# Side-chain swaps in an antibody against a PadR domain

How can one binding surface satisfy both nonpolar side chains and a tight cluster of opposite charges? That is the problem posed by this site on a bacterial protein, the transcription regulator PadR N-terminal domain-containing protein. Its helices present tyrosine, methionine and isoleucine, while a nearby stretch carries two acids followed directly by two arginines. Covering nonpolar surface generally pays, but taking a charge out of water costs energy unless it finds a suitable partner.

Target sequence: MVTLQNAVKMYIPMTETMYYILLSLVEEKHGYGIMQDVEKITNKRLTLGAGTIYKSISKLEIDGLIKSVKVEDRRKIYKTTELGREILEIEVKRLNELNRNGILLLERSK

The binder is an antibody Fv, made of the variable domains of a heavy chain (HC) and a light chain (LC).

Starting design: VH: QVQLVQSGAEVKKPGASVKVSCKASGYALSFAYINWVRQAPGQGLEWMGEIEFATGETYYDEKFQGRVTMTRDTSISTAYMELSRLRSDDTAVYYCARELHMEDTSEIYWGQGTTVTVSS VL: DIQMTQSPSFLSASVGDRVTITCRASQSIKKYLAWYQQKPEKAPKRLIYKASILDSGVPSRFSGSGSGTEFTLTISSLQPEDFATYYCQQTNTNPVTFGQGTKLEIK

Modelled complex:
Amino acid sequence: MVTLQNAVKMYIPMTETMYYILLSLVEEKHGYGIMQDVEKITNKRLTLGAGTIYKSISKLEIDGLIKSVKVEDRRKIYKTTELGREILEIEVKRLNELNRNGILLLERSK
Amino acid sequence: QVQLVQSGAEVKKPGASVKVSCKASGYALSFAYINWVRQAPGQGLEWMGEIEFATGETYYDEKFQGRVTMTRDTSISTAYMELSRLRSDDTAVYYCARELHMEDTSEIYWGQGTTVTVSS
Amino acid sequence: DIQMTQSPSFLSASVGDRVTITCRASQSIKKYLAWYQQKPEKAPKRLIYKASILDSGVPSRFSGSGSGTEFTLTISSLQPEDFATYYCQQTNTNPVTFGQGTKLEIK
């Protein structure tokens, strides 16, 4: 499990894929559930493959942003940790700043 | 409708190997586990192992460790089970079963079975 | 490995009877037990998973109960199509293991 400071260096800015995987896991689920949840959230714009999801899960778990919270029927169920939630909050704040400045400066330039 | 279509019956001599295929029709296997189960004539069900289709990770029952190899080809939605150093008591029907875990439920679908006969 | 023991191994019953099959695990499997039905020359069909959840399309006369080490399958009113062999299966722990089976025949 990495420190918050190190996790910020490793994950911020987040890729869209990693962002949505981590966000989906604020509620516990299997890998299949992540694909369905991201598809729903993005109105089918983003359909993640199983390889991408399991690769991302492995990295997030090693770094402590998610954890296996139980094993159900021999299958791991994952959930975003406190560290993972903190990283999400930092990224959301960054995205809000980007959006706010983008709107302001594009409108001002007219 | 989910269909798992297995390869045809095999007749083998002791010491040979057999490779049974299991192809998904109408479904992607990308989040599934493929179980392999066999049943000798007049006997119960015997679990051999499983493969996670997305990763290729396997778990084999100790009885088959060293003789069984489970693989998959994601490009054609097909799983394989190979059993080596065959003996007469390996004569059985071999089934694949696709298992998918969802949040509260699970699904399982079975192939039609492949008869493997091992005779001297 | 977790041993699964079914009883009885053989059962003779009439149409309309209430039938109960038990399955005991050698150690706790929580609720992770499935019940299968198998007819001659057919693949097994799962009836129940997680001890008590009926699979889609399974008639309501089938029910399962239990947790830990002791589980039951009940058929409330036996129908002609229910004569088959029944297997329990634990899925809690690798390796997955089946009970030895219960053959249900017409009396």

All structures and binding effects described here are predicted by computation, with no experimental measurement behind them. Residues are numbered sequentially along each chain, not by an antibody scheme. Each round makes one or more swaps in the parent sequence, meaning the best design so far, and is judged against it.

## Round 1: HC Phe31 to Leu and HC Glu52 to Val

With HC Phe31 to Leu and HC Glu52 to Val, predicted affinity falls. In the parent, the ring of HC Phe31 in CDR-H1 lies against a helical patch formed by target Gly31, Tyr32, Met35, Ala50, Ile53 and Tyr54, while HC Glu52 in CDR-H2 only grazes target Tyr54.

The variant cannot be placed reliably on the target, so its contacts are unknown. Leucine may cover this broad patch less well than a flat ring, although the paired swaps prevent a firm assignment. The parent sequence stays.

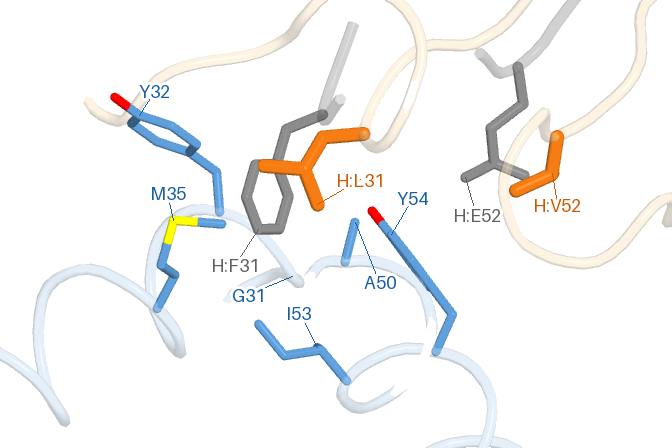
HC Phe31 to Leu and HC Glu52 to Val, with old side chains in gray, new ones in orange, and target residues including Tyr32, Met35 and Tyr54 in blue. Each close-up shows one of several predicted models, with close polar atoms joined by dashes; the description keeps to bonds found in a majority of the models.

## Round 2: HC Tyr33 to Glu and LC Val96 to Asp

HC Tyr33 to Glu with LC Val96 to Asp is strongly disfavored by the calculation. Beforehand, HC Tyr33 in CDR-H1 rests on target Arg75, and LC Val96 in CDR-L3 on target Arg74. Afterward, no trustworthy binding geometry emerges.

Acids might seem natural partners for these arginines, but HC Glu50 and HC Glu99 already form salt bridges with them. Further carboxylates plausibly crowd negative charge together while removing nonpolar packing. Neither swap is kept.

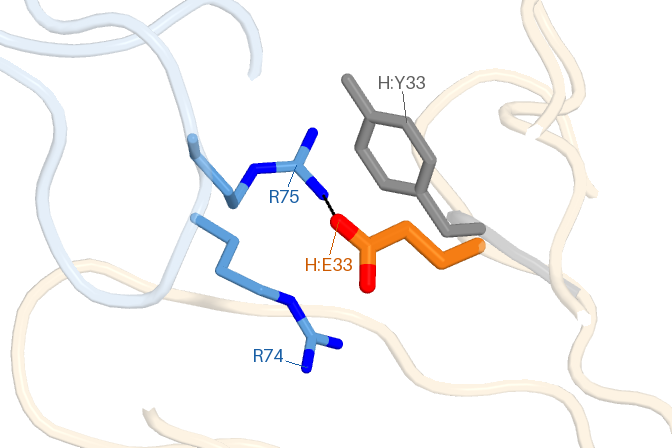
HC Tyr33 to Glu, shown with target Arg74 and Arg75.

## Round 3: HC Glu52 to Leu

When the swap is HC Glu52 to Leu, predicted affinity rises. The glutamate makes only marginal contact with target Tyr54, whereas leucine packs against it. A nonpolar side chain probably suits this aromatic neighbor because it can cover the ring without the cost of dehydrating a charge. HC Leu52 enters the parent sequence.

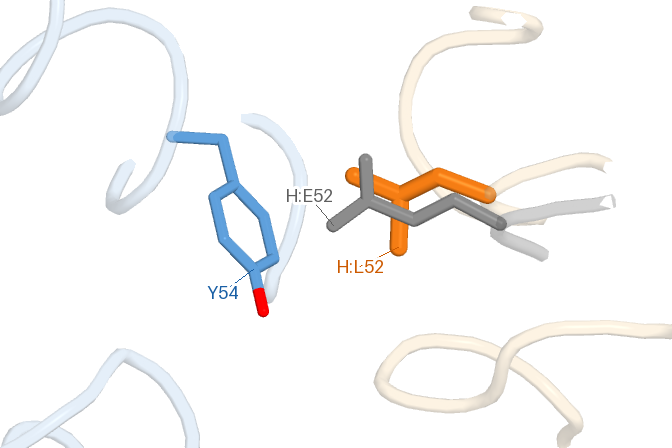
HC Glu52 to Leu beside target Tyr54.

## Round 4: HC Tyr33 to Trp

HC Tyr33 to Trp leaves predicted affinity about the same. Both aromatic side chains lie against target Arg75, so the larger indole appears to repeat what tyrosine does without adding anything useful. The parent keeps tyrosine.

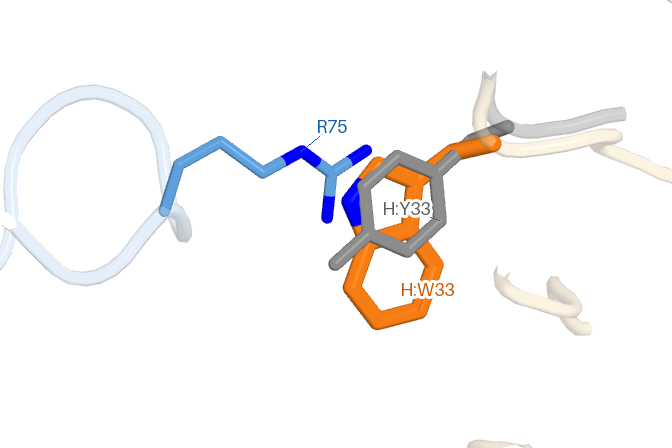
HC Tyr33 to Trp beside target Arg75.

## Round 5: HC Ser106 to Val

HC Ser106 to Val is predicted to stabilize the complex. Serine at this CDR-H3 position has no persistent contact with the target, and valine merely brushes target Asp73. Elsewhere, LC Tyr32 gains a hydrogen bond to target Glu72.

So little direct contact suggests an indirect effect, perhaps a compact, branched side chain settling the neighboring loops. HC Val106 is carried forward alongside HC Leu52.

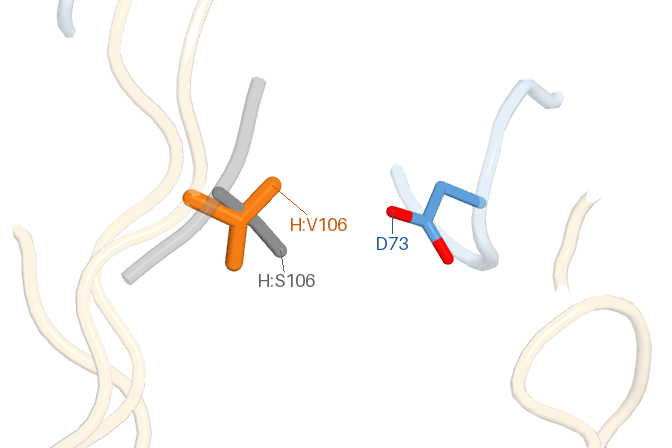
HC Ser106 to Val, shown with target Asp73.

## Round 6: HC Leu100 to Tyr and HC His101 to Gly

The variant carrying HC Leu100 to Tyr and HC His101 to Gly is inferior by the score. Tyrosine preserves the packing of HC Leu100 on target Tyr32. HC His101, however, packs against target Asp73 and Arg75 and hydrogen bonds to the latter, and glycine trades all this for a faint touch on target Tyr32. HC Met102 gains packing on target His30, while HC Glu99 comes close to the like charge of target Asp73.

Losing the histidine side chain is the likelier cause, and glycine may also loosen CDR-H3, but neither swap is tested alone. Both are dropped.

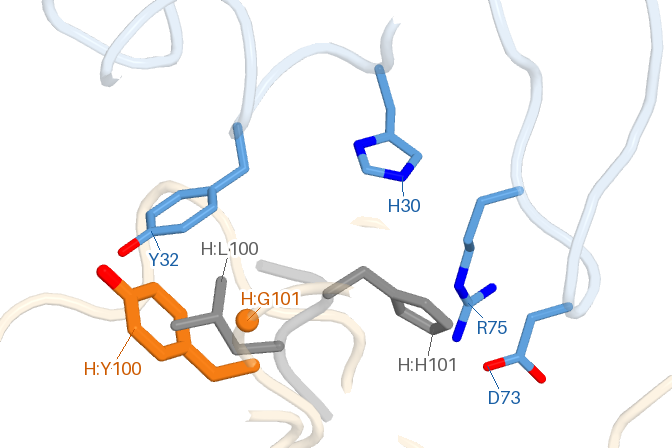
HC Leu100 to Tyr and HC His101 to Gly, with target His30, Tyr32, Asp73 and Arg75.

## Round 7: LC Tyr32 to Phe

The calculation is essentially indifferent to LC Tyr32 to Phe. Removing the hydroxyl from this CDR-L1 residue removes its hydrogen bond to target Glu72, but the ring still lies against target Glu72 and Asp73. The bond seems worth little, perhaps because water can replace it, which also cautions against crediting it for round 5. The parent is unchanged.

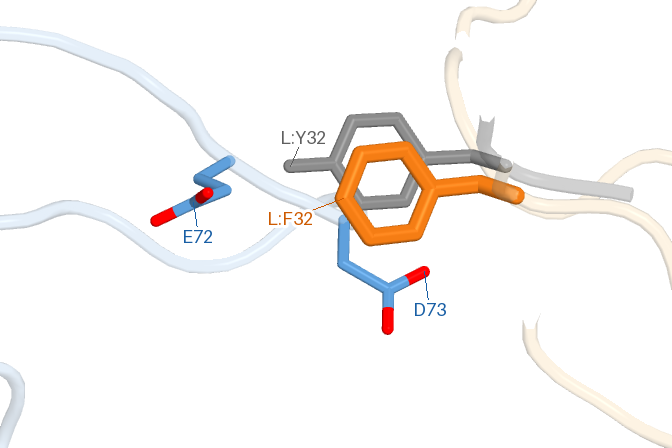
LC Tyr32 to Phe beside target Glu72 and Asp73.

## Round 8: HC Glu103 to His

HC Glu103 to His is roughly level with the parent by the score. The glutamate, in CDR-H3, skims target His30 and Gln36, and histidine skims only the latter. Such peripheral contact is consistent with tolerance for a change of charge and shape. The swap is not retained.

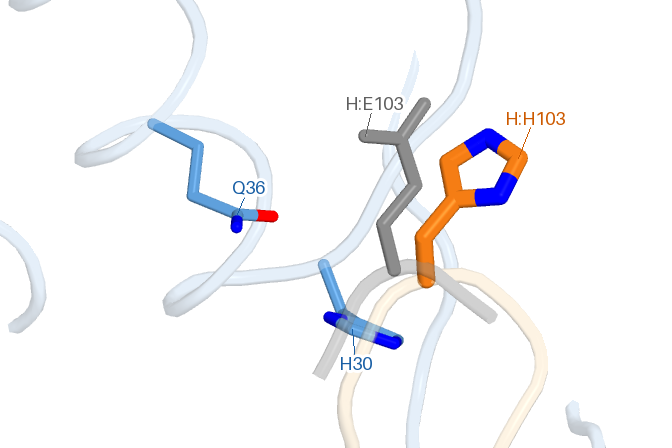
HC Glu103 to His, shown with target His30 and Gln36.

## Round 9: HC Glu50 to Tyr

HC Glu50 to Tyr is predicted to destabilize the complex. This CDR-H2 glutamate forms salt bridges with target Arg74 and Arg75, whereas tyrosine scarcely reaches target Arg74. Because the swap is made alone, it points directly to the value of this position, most likely through charge pairing that a neutral ring cannot supply. HC Glu50 stays.

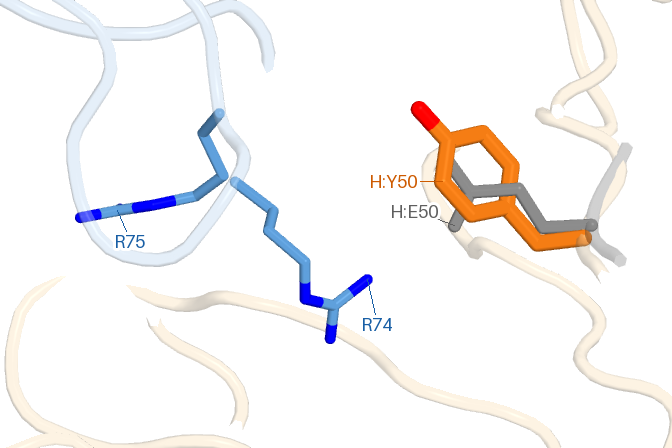
HC Glu50 to Tyr, shown with target Arg74 and Arg75.

## Round 10: HC Val106 to Tyr

After HC Val106 to Tyr, predicted affinity falls. Valine's light contact with target Asp73 disappears, tyrosine finds no lasting partner on the target, and HC His101 loses its hydrogen bond to target Arg75.

Valine is thus favored over both the small, polar serine and the bulky tyrosine. One reading is that this position supports the shape of CDR-H3 and needs a modest nonpolar volume to do so. The parent keeps valine.

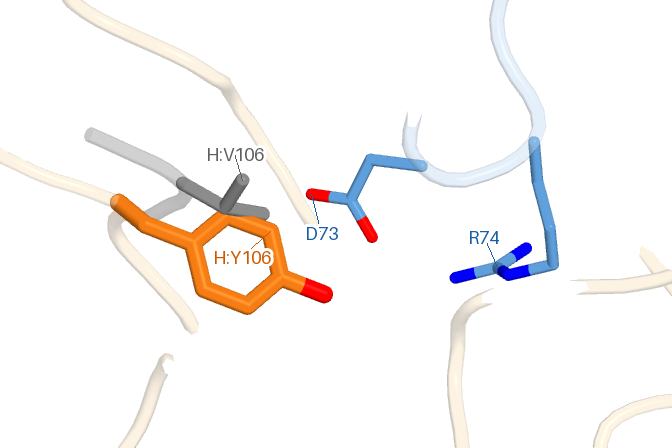
HC Val106 to Tyr, shown with target Asp73 and Arg74.

## Round 11: HC Phe31 to Ile and HC Tyr33 to Phe

Combining HC Phe31 to Ile with HC Tyr33 to Phe gives a design far inferior by the score. The parent's rings cover the target's helical patch and target Arg75, respectively, but the variant's placement is too uncertain to show what replaces those contacts.

As in round 1, an aliphatic residue at HC position 31 accompanies a loss. This suggests that the patch prefers an aromatic ring, though a second swap clouds each comparison. Neither change is adopted.

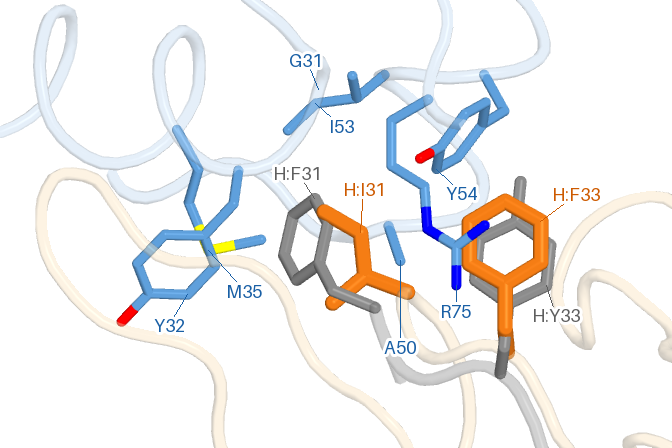
HC Phe31 to Ile and HC Tyr33 to Phe, with target residues including Tyr32, Met35, Tyr54 and Arg75.

## Round 12: LC Asn94 to Glu

LC Asn94 to Glu has no appreciable effect on predicted affinity. Both residues pack against target Arg74 from CDR-L3, and the new carboxylate forms no salt bridge with it. Placing opposite charges near each other evidently does not guarantee a productive pair. Asparagine remains.

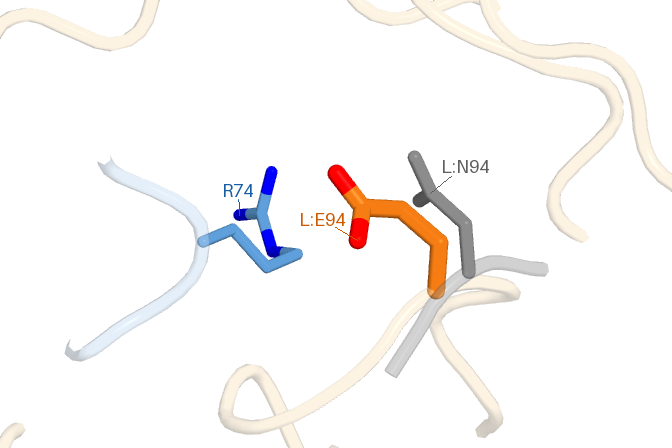
LC Asn94 to Glu beside target Arg74.

## Round 13: HC His101 to Tyr and LC Tyr32 to Phe

Together, HC His101 to Tyr and LC Tyr32 to Phe are disfavored by the calculation. HC Tyr101 still packs against target Asp73 and Arg75, but its hydrogen bond goes to target Arg74 instead of Arg75. LC Phe32 again keeps its packing and gives up the bond to target Glu72.

The LC swap alone is neutral in this same parent, so suspicion falls on the HC swap. The smaller histidine may fit the charged stretch more precisely. The parent sequence stands.

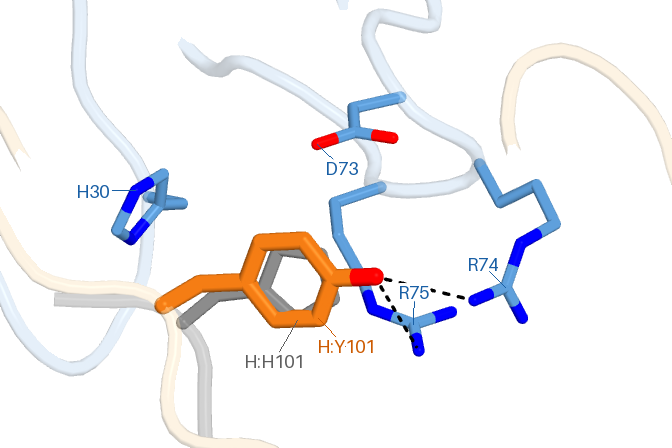
HC His101 to Tyr, with target His30, Asp73, Arg74 and Arg75.

## Round 14: HC Tyr33 to Arg and LC Asn92 to Ser

With HC Tyr33 to Arg and LC Asn92 to Ser, predicted affinity holds about steady. In place of tyrosine's contact with target Arg75, the new arginine packs against target Arg74 and hydrogen bonds to its backbone, bringing positive charges close together. LC Asn92 lightly touches target Arg74, and serine adds an equally faint contact with target Asp73. Meanwhile, HC Leu52 loses its packing on target Tyr54. Gains and losses may simply cancel, and neither swap is kept.

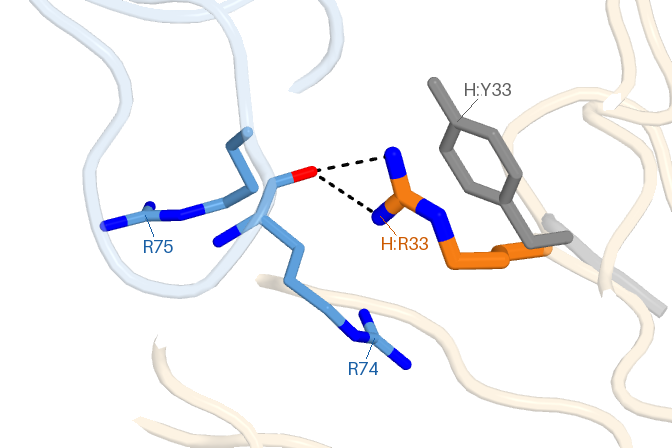
HC Tyr33 to Arg, shown with target Arg74 and Arg75.

## Round 15: HC Leu100 to Phe

HC Leu100 to Phe is neither favored nor disfavored by the calculation. Either side chain sits against target Tyr32, suggesting that nonpolar bulk suffices here and aromaticity brings no bonus. Leucine stays in the parent.

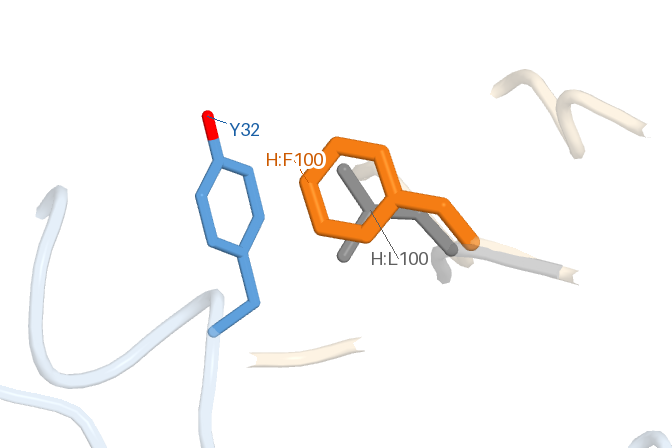
HC Leu100 to Phe beside target Tyr32.

## Round 16: LC Thr93 to Ala

LC Thr93 to Ala leaves the predicted stability of the complex much as it is. Threonine and alanine both make only glancing contact with target Arg74, so trimming this CDR-L3 side chain probably removes little of use. The parent is retained.

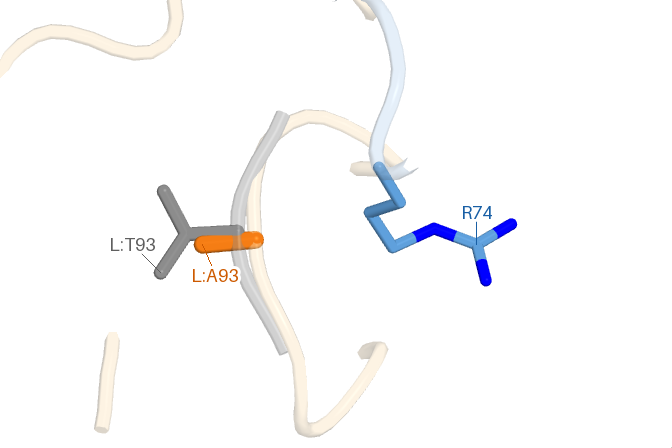
LC Thr93 to Ala, shown with target Arg74.

## Round 17: HC Ser30 to Gly and HC Tyr33 to Gln

The design with HC Ser30 to Gly and HC Tyr33 to Gln is superior by the score. HC position 30 grazes target Ala50 before and after, while HC position 33 exchanges packing on target Arg75 for a slight touch on target Arg74.

These contacts do not explain the gain. Glycine's flexibility or glutamine's smaller size might help CDR-H1 settle, but neither swap can be credited separately. Both join the parent sequence.

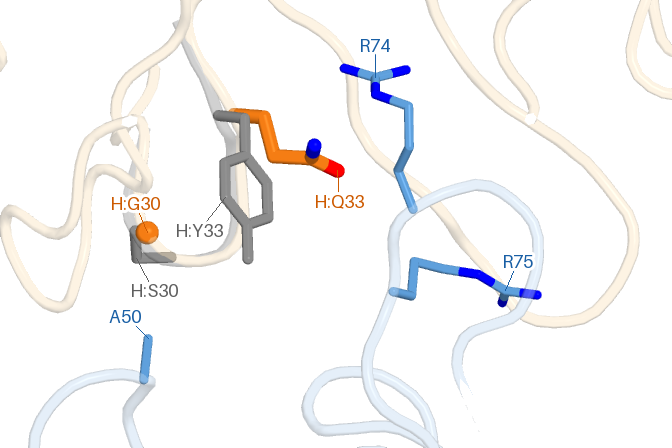
HC Ser30 to Gly and HC Tyr33 to Gln, with target Ala50, Arg74 and Arg75.

## The resulting design

The best design overall carries four HC swaps: Ser30 to Gly, Tyr33 to Gln, Glu52 to Leu and Ser106 to Val. It is far superior to the start by the score, and its interface is predicted with moderate confidence.

Final sequence: VH: QVQLVQSGAEVKKPGASVKVSCKASGYALGFAQINWVRQAPGQGLEWMGEILFATGETYYDEKFQGRVTMTRDTSISTAYMELSRLRSDDTAVYYCARELHMEDTVEIYWGQGTTVTVSS VL: DIQMTQSPSFLSASVGDRVTITCRASQSIKKYLAWYQQKPEKAPKRLIYKASILDSGVPSRFSGSGSGTEFTLTISSLQPEDFATYYCQQTNTNPVTFGQGTKLEIK

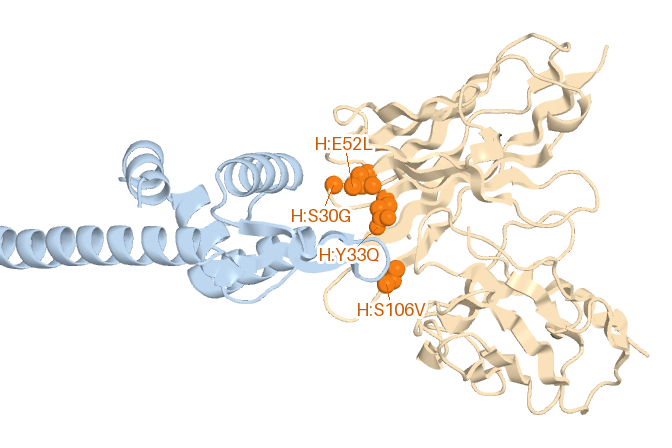
The whole complex, with the target in pale blue, the binder in pale orange, and side chains that differ from the start as orange spheres.

## What this target wants from a binder

On the target's helices, the predictions favor nonpolar cover. HC Phe31 spreads an aromatic ring across the patch, HC Leu100 and HC Met102 lie against target Tyr32, and HC Ala54 and HC Thr55 meet target Tyr54. Leucine is favored over glutamate at HC position 52, although its packing is not among the final model's main contacts.

Along the charged stretch, they favor well-placed partners. In the final model, HC Glu50 and HC Glu99 form salt bridges with target Arg74, HC Asn35 and LC Asn94 hydrogen bond to it, and LC Val96 packs against it. HC His101 rests on target Asp73 and Arg75, LC Thr91 hydrogen bonds to target Asp73, and an aromatic ring at LC position 32 covers target Glu72 and Asp73. LC Lys30 pairs with target Glu72 and HC Glu103 with target Lys40, though the former is untested and the latter is replaceable in an earlier parent.

At positions with little direct contact, the predictions favor a compact valine at HC position 106 and the combination of HC Gly30 with HC Gln33. They argue against tyrosine at HC positions 50 and 106. With less certainty, because the swaps come in pairs, they also argue against aliphatic replacements for HC Phe31, glycine or tyrosine in place of HC His101, and extra acids at HC position 33 and LC position 96, where the target's arginines already have partners.